# Side-chain substitutions in a minibinder for a Cytophagales nucleotidyltransferase domain-containing protein

Target sequence: METTYQPKALSPDQLQALSQEVKQALTELYGERLAQVVLYGSYARGDFRAESDIDYMVILNDTEVKSANEIRYMIDAVYDLSEKHTTLISVKPTSLKKYLQSDLFLYQDVRREGKVV

Starting binder sequence: MRVFTVRLDRRHNIYVNGVLARERVPVYDAPDATLMTFSFNMLFAEDVRFAPDGVEMRKNADGSRTVTVTAVPRPRRR

Modelled complex:
Amino acid sequence: METTYQPKALSPDQLQALSQEVKQALTELYGERLAQVVLYGSYARGDFRAESDIDYMVILNDTEVKSANEIRYMIDAVYDLSEKHTTLISVKPTSLKKYLQSDLFLYQDVRREGKVV
Amino acid sequence: MRVFTVRLDRRHNIYVNGVLARERVPVYDAPDATLMTFSFNMLFAEDVRFAPDGVEMRKNADGSRTVTVTAVPRPRRR
Repeated sequence: METTYQPKALSPDQLQALSQEVKQALTELYGERLAQVVLYGSYARGDFRAESDIDYMVILNDTEVKSANEIRYMIDAVYDLSEKHTTLISVKPTSLKKYLQSDLFLYQDVRREGKVV
Repeated sequence: MRVFTVRLDRRHNIYVNGVLARERVPVYDAPDATLMTFSFNMLFAEDVRFAPDGVEMRKNADGSRTVTVTAVPRPRRR
């Protein structure tokens, strides 16, 4: 049995494939609630390391987003993709309003550096 | 079946079953997402996965947050 315990940095082609599968899985889960999926963090900037998570902001059309509920809802799909691609996936559910309007550095960075999937 | 208690304190340190595991993690306005991401990464490293309904999150009176994670062995992929 091949072990998947050693995360490795993804190539650009592997990142593209993972991002498309994340988008597909979240589209199936959320339907019209899903506004955008945005790659951010070190993989969006290009300064990732082998142990770096792949960060996705999951932007929902809901007026309010309860992060714990949404993570619980999507976690099996995210875990399956992490296992398939031998990488750690980090998800951050958020509302479209907060993504567009929040002054926290995280959201400023995502708006500036993020890559829409 | 394994149970983990993962706590994020106000200084942004993470404890697993009472033992310091990570210091000064970036949290911003998303402590629940931070806890879940850490827990997910921990389970992946331990070669286990979340049990069905195996996640309970709460905010503690001292401002810290805890997720209790019940984990099971990963099923073999077909």

The target, a nucleotidyltransferase domain-containing protein from Cytophagales, presents a largely hydrophobic surface: a helix bearing Ile71, Ile75, Val78 and Tyr79, beside a strand running from Leu88 to Lys92. Charged residues, including Asp53, Asp80, Glu83 and Lys98, also belong to the site. The 78-residue binder meets it with its first helix, supported by loops and by its fourth and fifth strands.

All structures and binding effects described here are computed rather than measured. Each variant is compared with the incumbent, the best design so far, from which it is made.

## Val48Leu and Phe50Val

Together, Val48Leu and Phe50Val in the binder's fourth strand are predicted to improve binding, and both are carried forward. Leu48, like valine, only grazes target Tyr79, while Val50 gives up phenylalanine's contact with target Ile75. The benefit may be indirect: binder Met36 now meets target Arg72, and binder Phe40 trades target Val78 for Ile71 and a backbone hydrogen bond with Tyr79. Neither substitution can be credited alone.

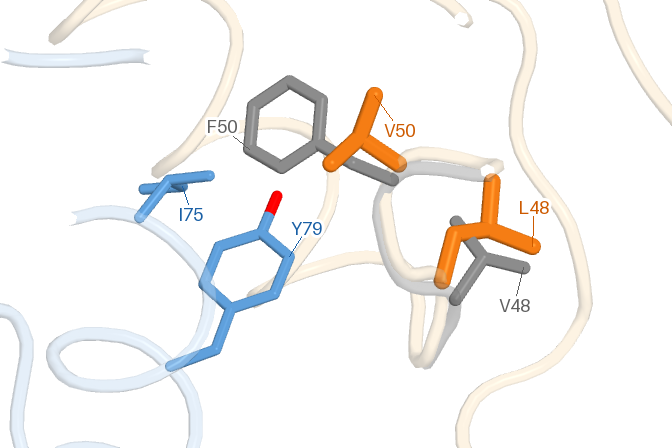
Val48Leu and Phe50Val near target Ile75 and Tyr79, with old side chains gray, new ones orange and target residues blue. In every panel, a dashed line is a polar contact in that particular model; the text counts only contacts that most of the models share.

## Ala33Leu and Asn41Thr

The helix variant combining Ala33Leu and Asn41Thr ranks far lower and is discarded. In the incumbent, Ala33 lies lightly against target Ser67 and Ile71, and Asn41 rests on target Leu88. The variant cannot be placed reliably on the target, so contacts offer no explanation.

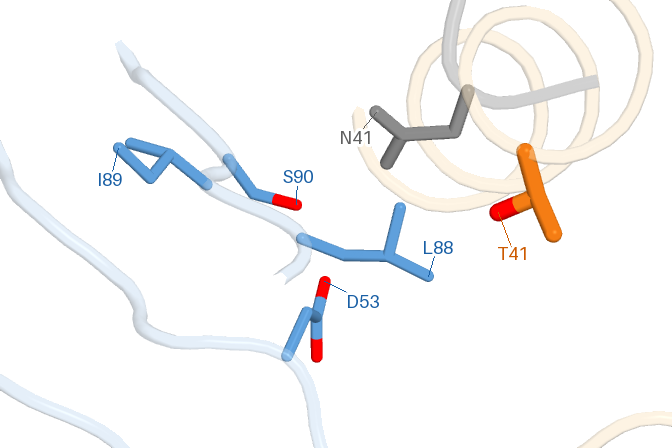
Asn41Thr beside target Asp53, Leu88, Ile89 and Ser90.

## Tyr28Pro and Asp47Leu

Pairing Tyr28Pro with Asp47Leu is predicted to impair binding severely, and the incumbent stays. Binder loop residue Tyr28 had lain against target Leu106, while Asp47, in the fourth strand, had hydrogen-bonded to target Thr4. A leucine side chain cannot form that bond, but with no dependable bound arrangement the cause is uncertain.

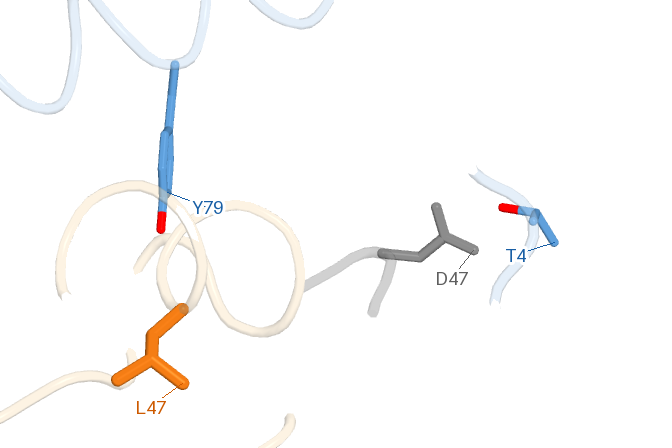
Asp47Leu near target Thr4 and Tyr79, with the variant superimposed on the incumbent's pose.

## Asn41Lys

With Asn41Lys in its helix, the binder ranks higher and becomes the incumbent. Lysine keeps the contact with target Leu88 and reaches target Asp53 to form a salt bridge. Its long hydrocarbon stem and positive tip plausibly suit a spot where a hydrophobic residue adjoins an acid. Elsewhere, binder Ala33 settles against target Ser67, while binder Thr37 loosens from target Ser90.

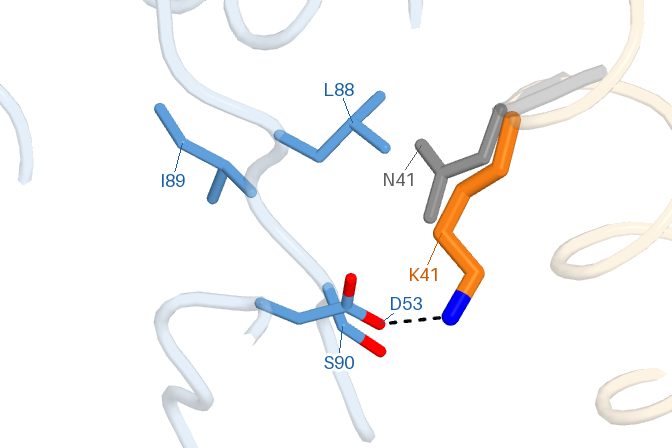
Asn41Lys with target Asp53, Leu88, Ile89 and Ser90.

## Thr37Met

Thr37Met, a helical turn away, is predicted to improve binding greatly and is retained. Threonine scarcely reaches target Ile71, Ser90 and Val91, whereas methionine lies against them, apparently filling space between the target's helix and strand. Methionine also generally suits a helix better than β-branched threonine does. Binder Lys41 adds a hydrogen bond to target Ser90.

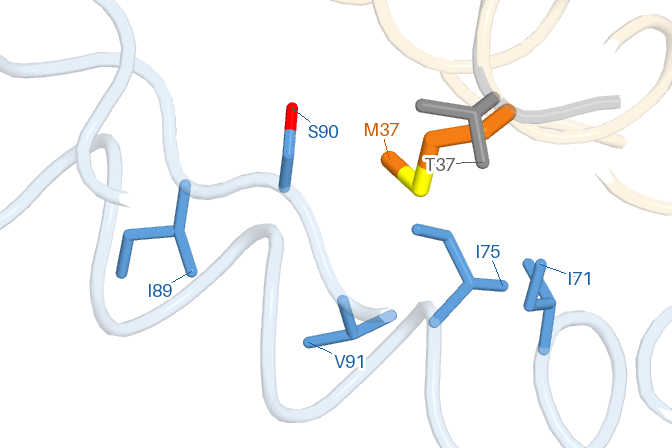
Thr37Met among target Ile71, Ile75, Ser90 and Val91.

## Leu43Phe

The helix substitution Leu43Phe ranks far lower and is rejected. Both side chains merely brush target Tyr79, so the contacts do not account for the drop.

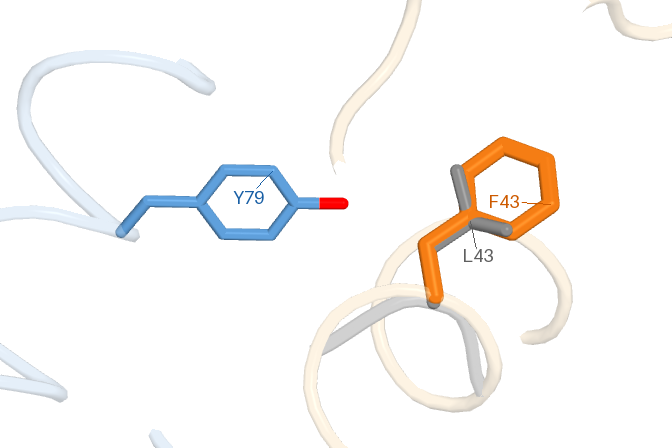
Leu43Phe next to target Tyr79.

## Asp29Trp and Arg49Asn

Combining Asp29Trp and Arg49Asn is predicted to impair binding sharply, so neither is kept. From a binder loop, Asp29 forms salt bridges with target Lys92 and Lys98 and a hydrogen bond with Tyr107. Tryptophan replaces these with uncharged contacts to target Ser67, Lys92 and Leu106, and binder Tyr28 loses its hold on Leu106. In the fourth strand, Asn49 forfeits arginine's salt bridge to target Asp80. Lost charge pairing is a likely cause, though each substitution's share is unknown.

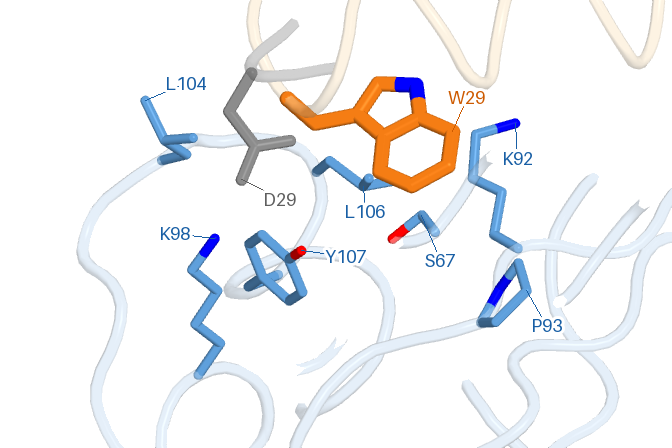
Asp29Trp amid target Ser67, Lys92, Lys98, Leu106 and Tyr107.

## Tyr28Pro and Val50Phe

Tyr28Pro with the reversion Val50Phe ranks higher, and both enter the incumbent. Proline preserves the contact with target Leu106 and may stiffen the loop, while Phe50 regains target Ile75. Binder Phe40 shifts from target Ile71 to Val78 and Leu88, the backbone hydrogen bond with target Tyr79 passes to binder Leu48, and binder Lys41 loses its bond to target Ser90.

The gain cannot be assigned to either substitution. Proline's acceptability here does, however, suggest that Asp47Leu was the more damaging member of the earlier pair.

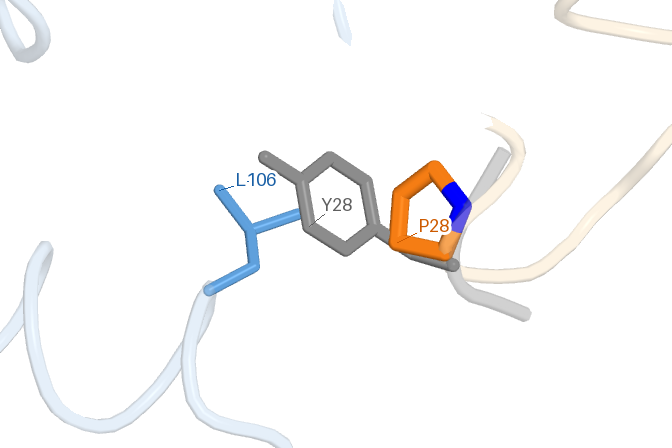
Tyr28Pro alongside target Leu106.

## Ala33Phe

Ala33Phe in the binder helix is predicted to impair binding and is set aside. The ring exchanges alanine's contact with target Ser67 for Ile71 and Lys92, while binder Met57 parts from target Ala68. Bulk here may disturb the seating of nearby residues, a reading consistent with the earlier variant containing Leu33.

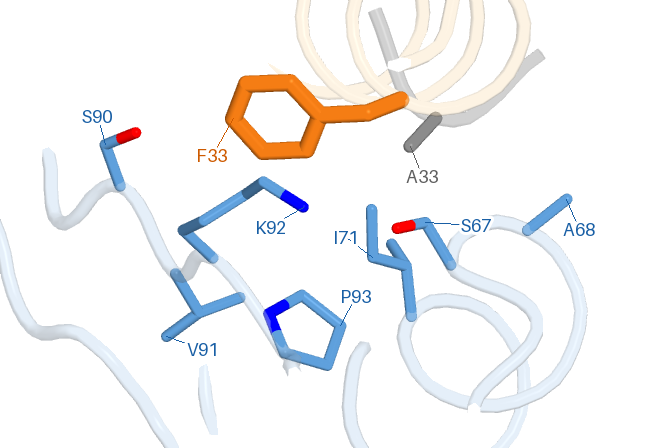
Ala33Phe near target Ser67, Ala68, Ile71 and Lys92.

## Phe40Gln

The Phe40Gln variant ranks lower, leaving phenylalanine in place. From the binder helix, the ring spans target Ile75, Val78, Tyr79 and Leu88, of which glutamine retains only Ile75 and Tyr79. A smaller, polar side chain probably covers this hydrophobic centre less well.

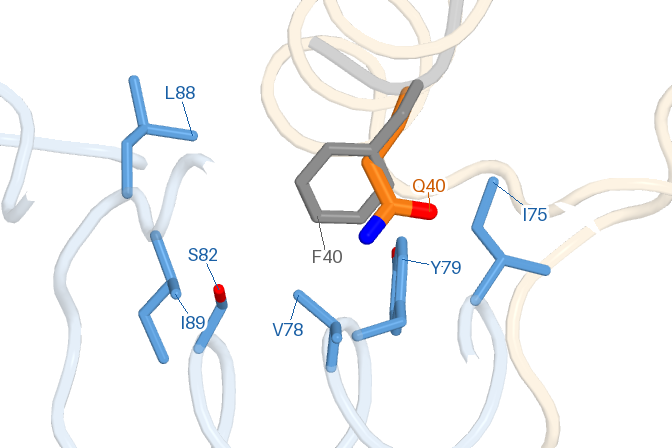
Phe40Gln facing target Ile75, Val78, Tyr79 and Leu88.

## Asp29Phe and Met37Leu

Asp29Phe and Met37Leu together rank far lower and are not adopted. Phe29 touches target Ser67, Lys92, Leu106 and Tyr107 but lacks aspartate's salt bridges and hydrogen bond. Leu37 keeps target Ile71 and swaps Ser90 for Lys92. Both variants with an aromatic residue at position 29 fare badly, pointing to a need for the negative charge, although neither isolates that change.

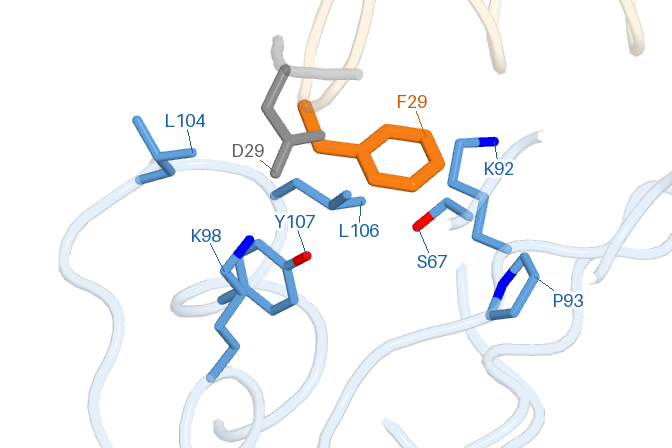
Asp29Phe with target Ser67, Lys92, Lys98, Leu106 and Tyr107.

## Arg74Ala

Arg74Ala, in a binder loop, leaves predicted binding about the same, and the incumbent stands. Alanine still meets target Tyr79 but loses the salt bridge to target Glu83. That pairing seems to add little, perhaps because water competes for the charges.

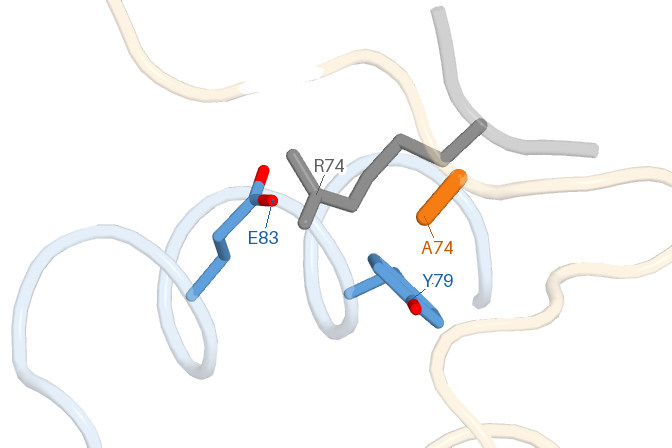
Arg74Ala beside target Tyr79 and Glu83.

## Asn60Asp

The Asn60Asp variant ranks roughly level with the incumbent and does not replace it. Neither side chain at this fifth-strand position makes lasting contact with the target, which probably explains the indifference.

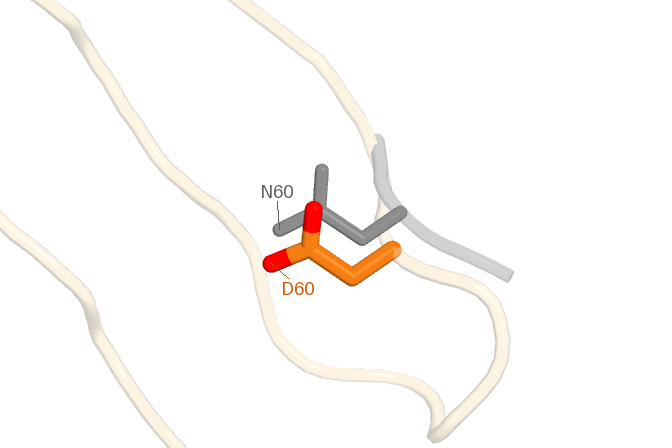
Asn60Asp, with no target residue near enough to be drawn.

## Met36Ile

Met36Ile has essentially no effect on predicted binding, so methionine remains. Either residue at this helix position rests against target Ala68, Ile71 and Arg72, suggesting that hydrophobic coverage matters more than exact shape. New contacts elsewhere, including binder Met37 with target Val91, bring no evident advantage.

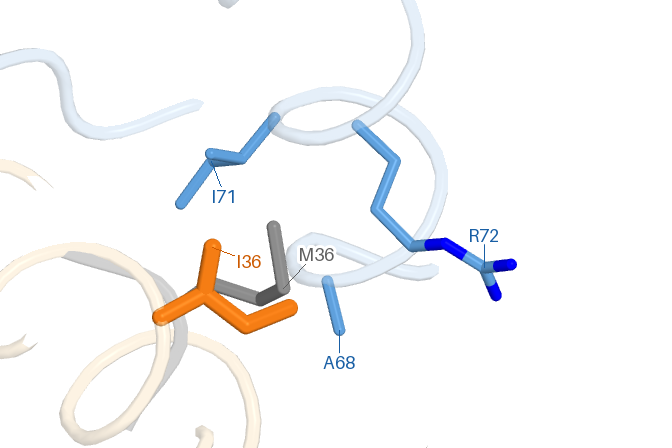
Met36Ile against target Ala68, Ile71 and Arg72.

## Arg49Gln

With Arg49Gln the binder ranks about the same, and the substitution is not carried forward. Glutamine loses the salt bridges to target Asp76 and Asp80 and most of the contact with Tyr79, but binder Arg74 picks up Asp80, possibly compensating. This tolerance suggests that Asp29Trp caused most of the earlier loss when paired with Arg49Asn.

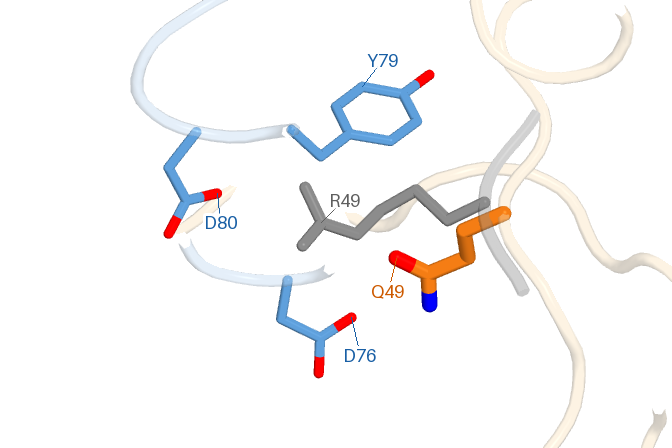
Arg49Gln near target Asp76, Tyr79 and Asp80.

## Phe44Ile

Phe44Ile in the binder helix is predicted to impair binding and is dropped. Isoleucine holds target Tyr79 and Leu88 but no longer reaches Ser82 or Glu83. Hydrophobicity alone appears insufficient without the ring's breadth.

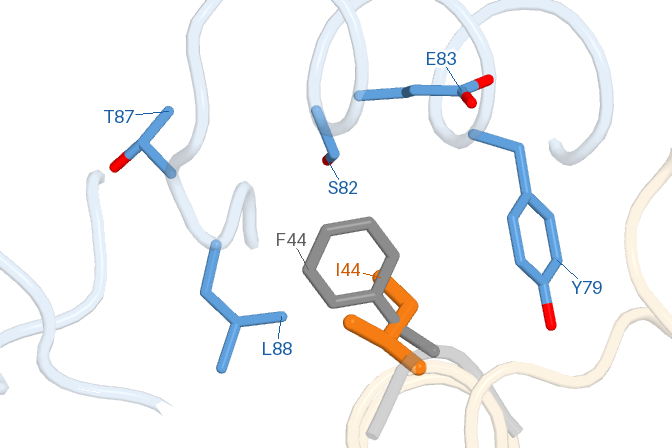
Phe44Ile among target Tyr79, Ser82, Glu83 and Leu88.

## Phe40Thr and Lys41Val

The variant carrying Phe40Thr and Lys41Val ranks far lower, and the incumbent is unchanged. Short, β-branched residues replace both the ring covering the target's hydrophobic centre and the charge paired with target Asp53, and they may also destabilize the binder helix. No trustworthy complex emerges, so these explanations remain conjecture.

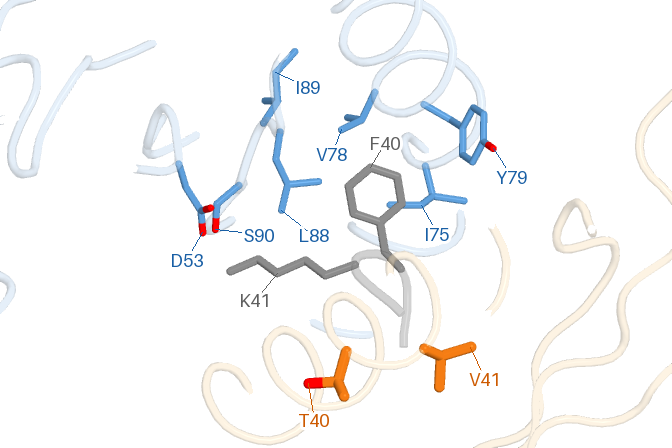
Phe40Thr and Lys41Val near target Asp53, Ile75, Tyr79 and Leu88, with the variant overlaid on the incumbent's pose.

## The resulting design and the target's preferences

The best design overall carries Tyr28Pro, Thr37Met, Asn41Lys and Val48Leu, with Phe50 restored. It ranks far higher than the start, and its interface is predicted with confidence.

Final binder sequence: MRVFTVRLDRRHNIYVNGVLARERVPVPDAPDATLMMFSFKMLFAEDLRFAPDGVEMRKNADGSRTVTVTAVPRPRRR

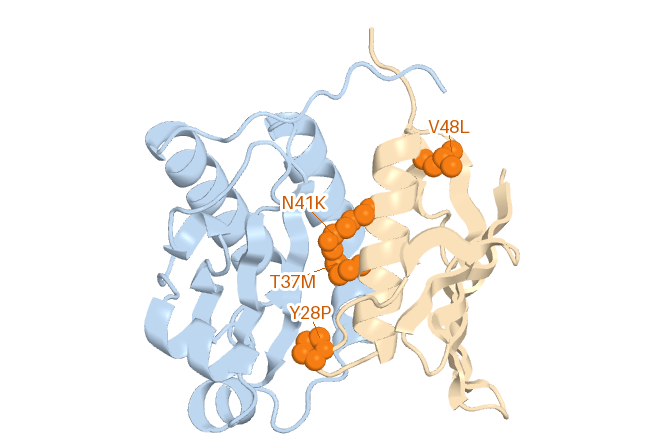
The whole final complex, with the target pale blue, the binder pale orange and side chains differing from the start as orange spheres.

The predictions favor a binder helix with large hydrophobic side chains spanning the target's helix and strand: methionine at 37 against target Ile71 and Ser90, and phenylalanines at 40 and 44 around target Tyr79 and Leu88. They also favor complementary charges, with binder Lys41 facing target Asp53 and, on the evidence of paired substitutions, binder Asp29 facing target Lys92 and Lys98. Binder Pro28, Leu48 and Phe50 are supported only in combinations.

Binder positions 36, 49, 60 and 74 each tolerate the single substitution tested, so not every modelled salt bridge matters equally. The changes to avoid are added bulk at binder positions 33 and 43, smaller residues in place of the rings at 40 and 44 and, more tentatively, loss of the aspartates at 29 and 47.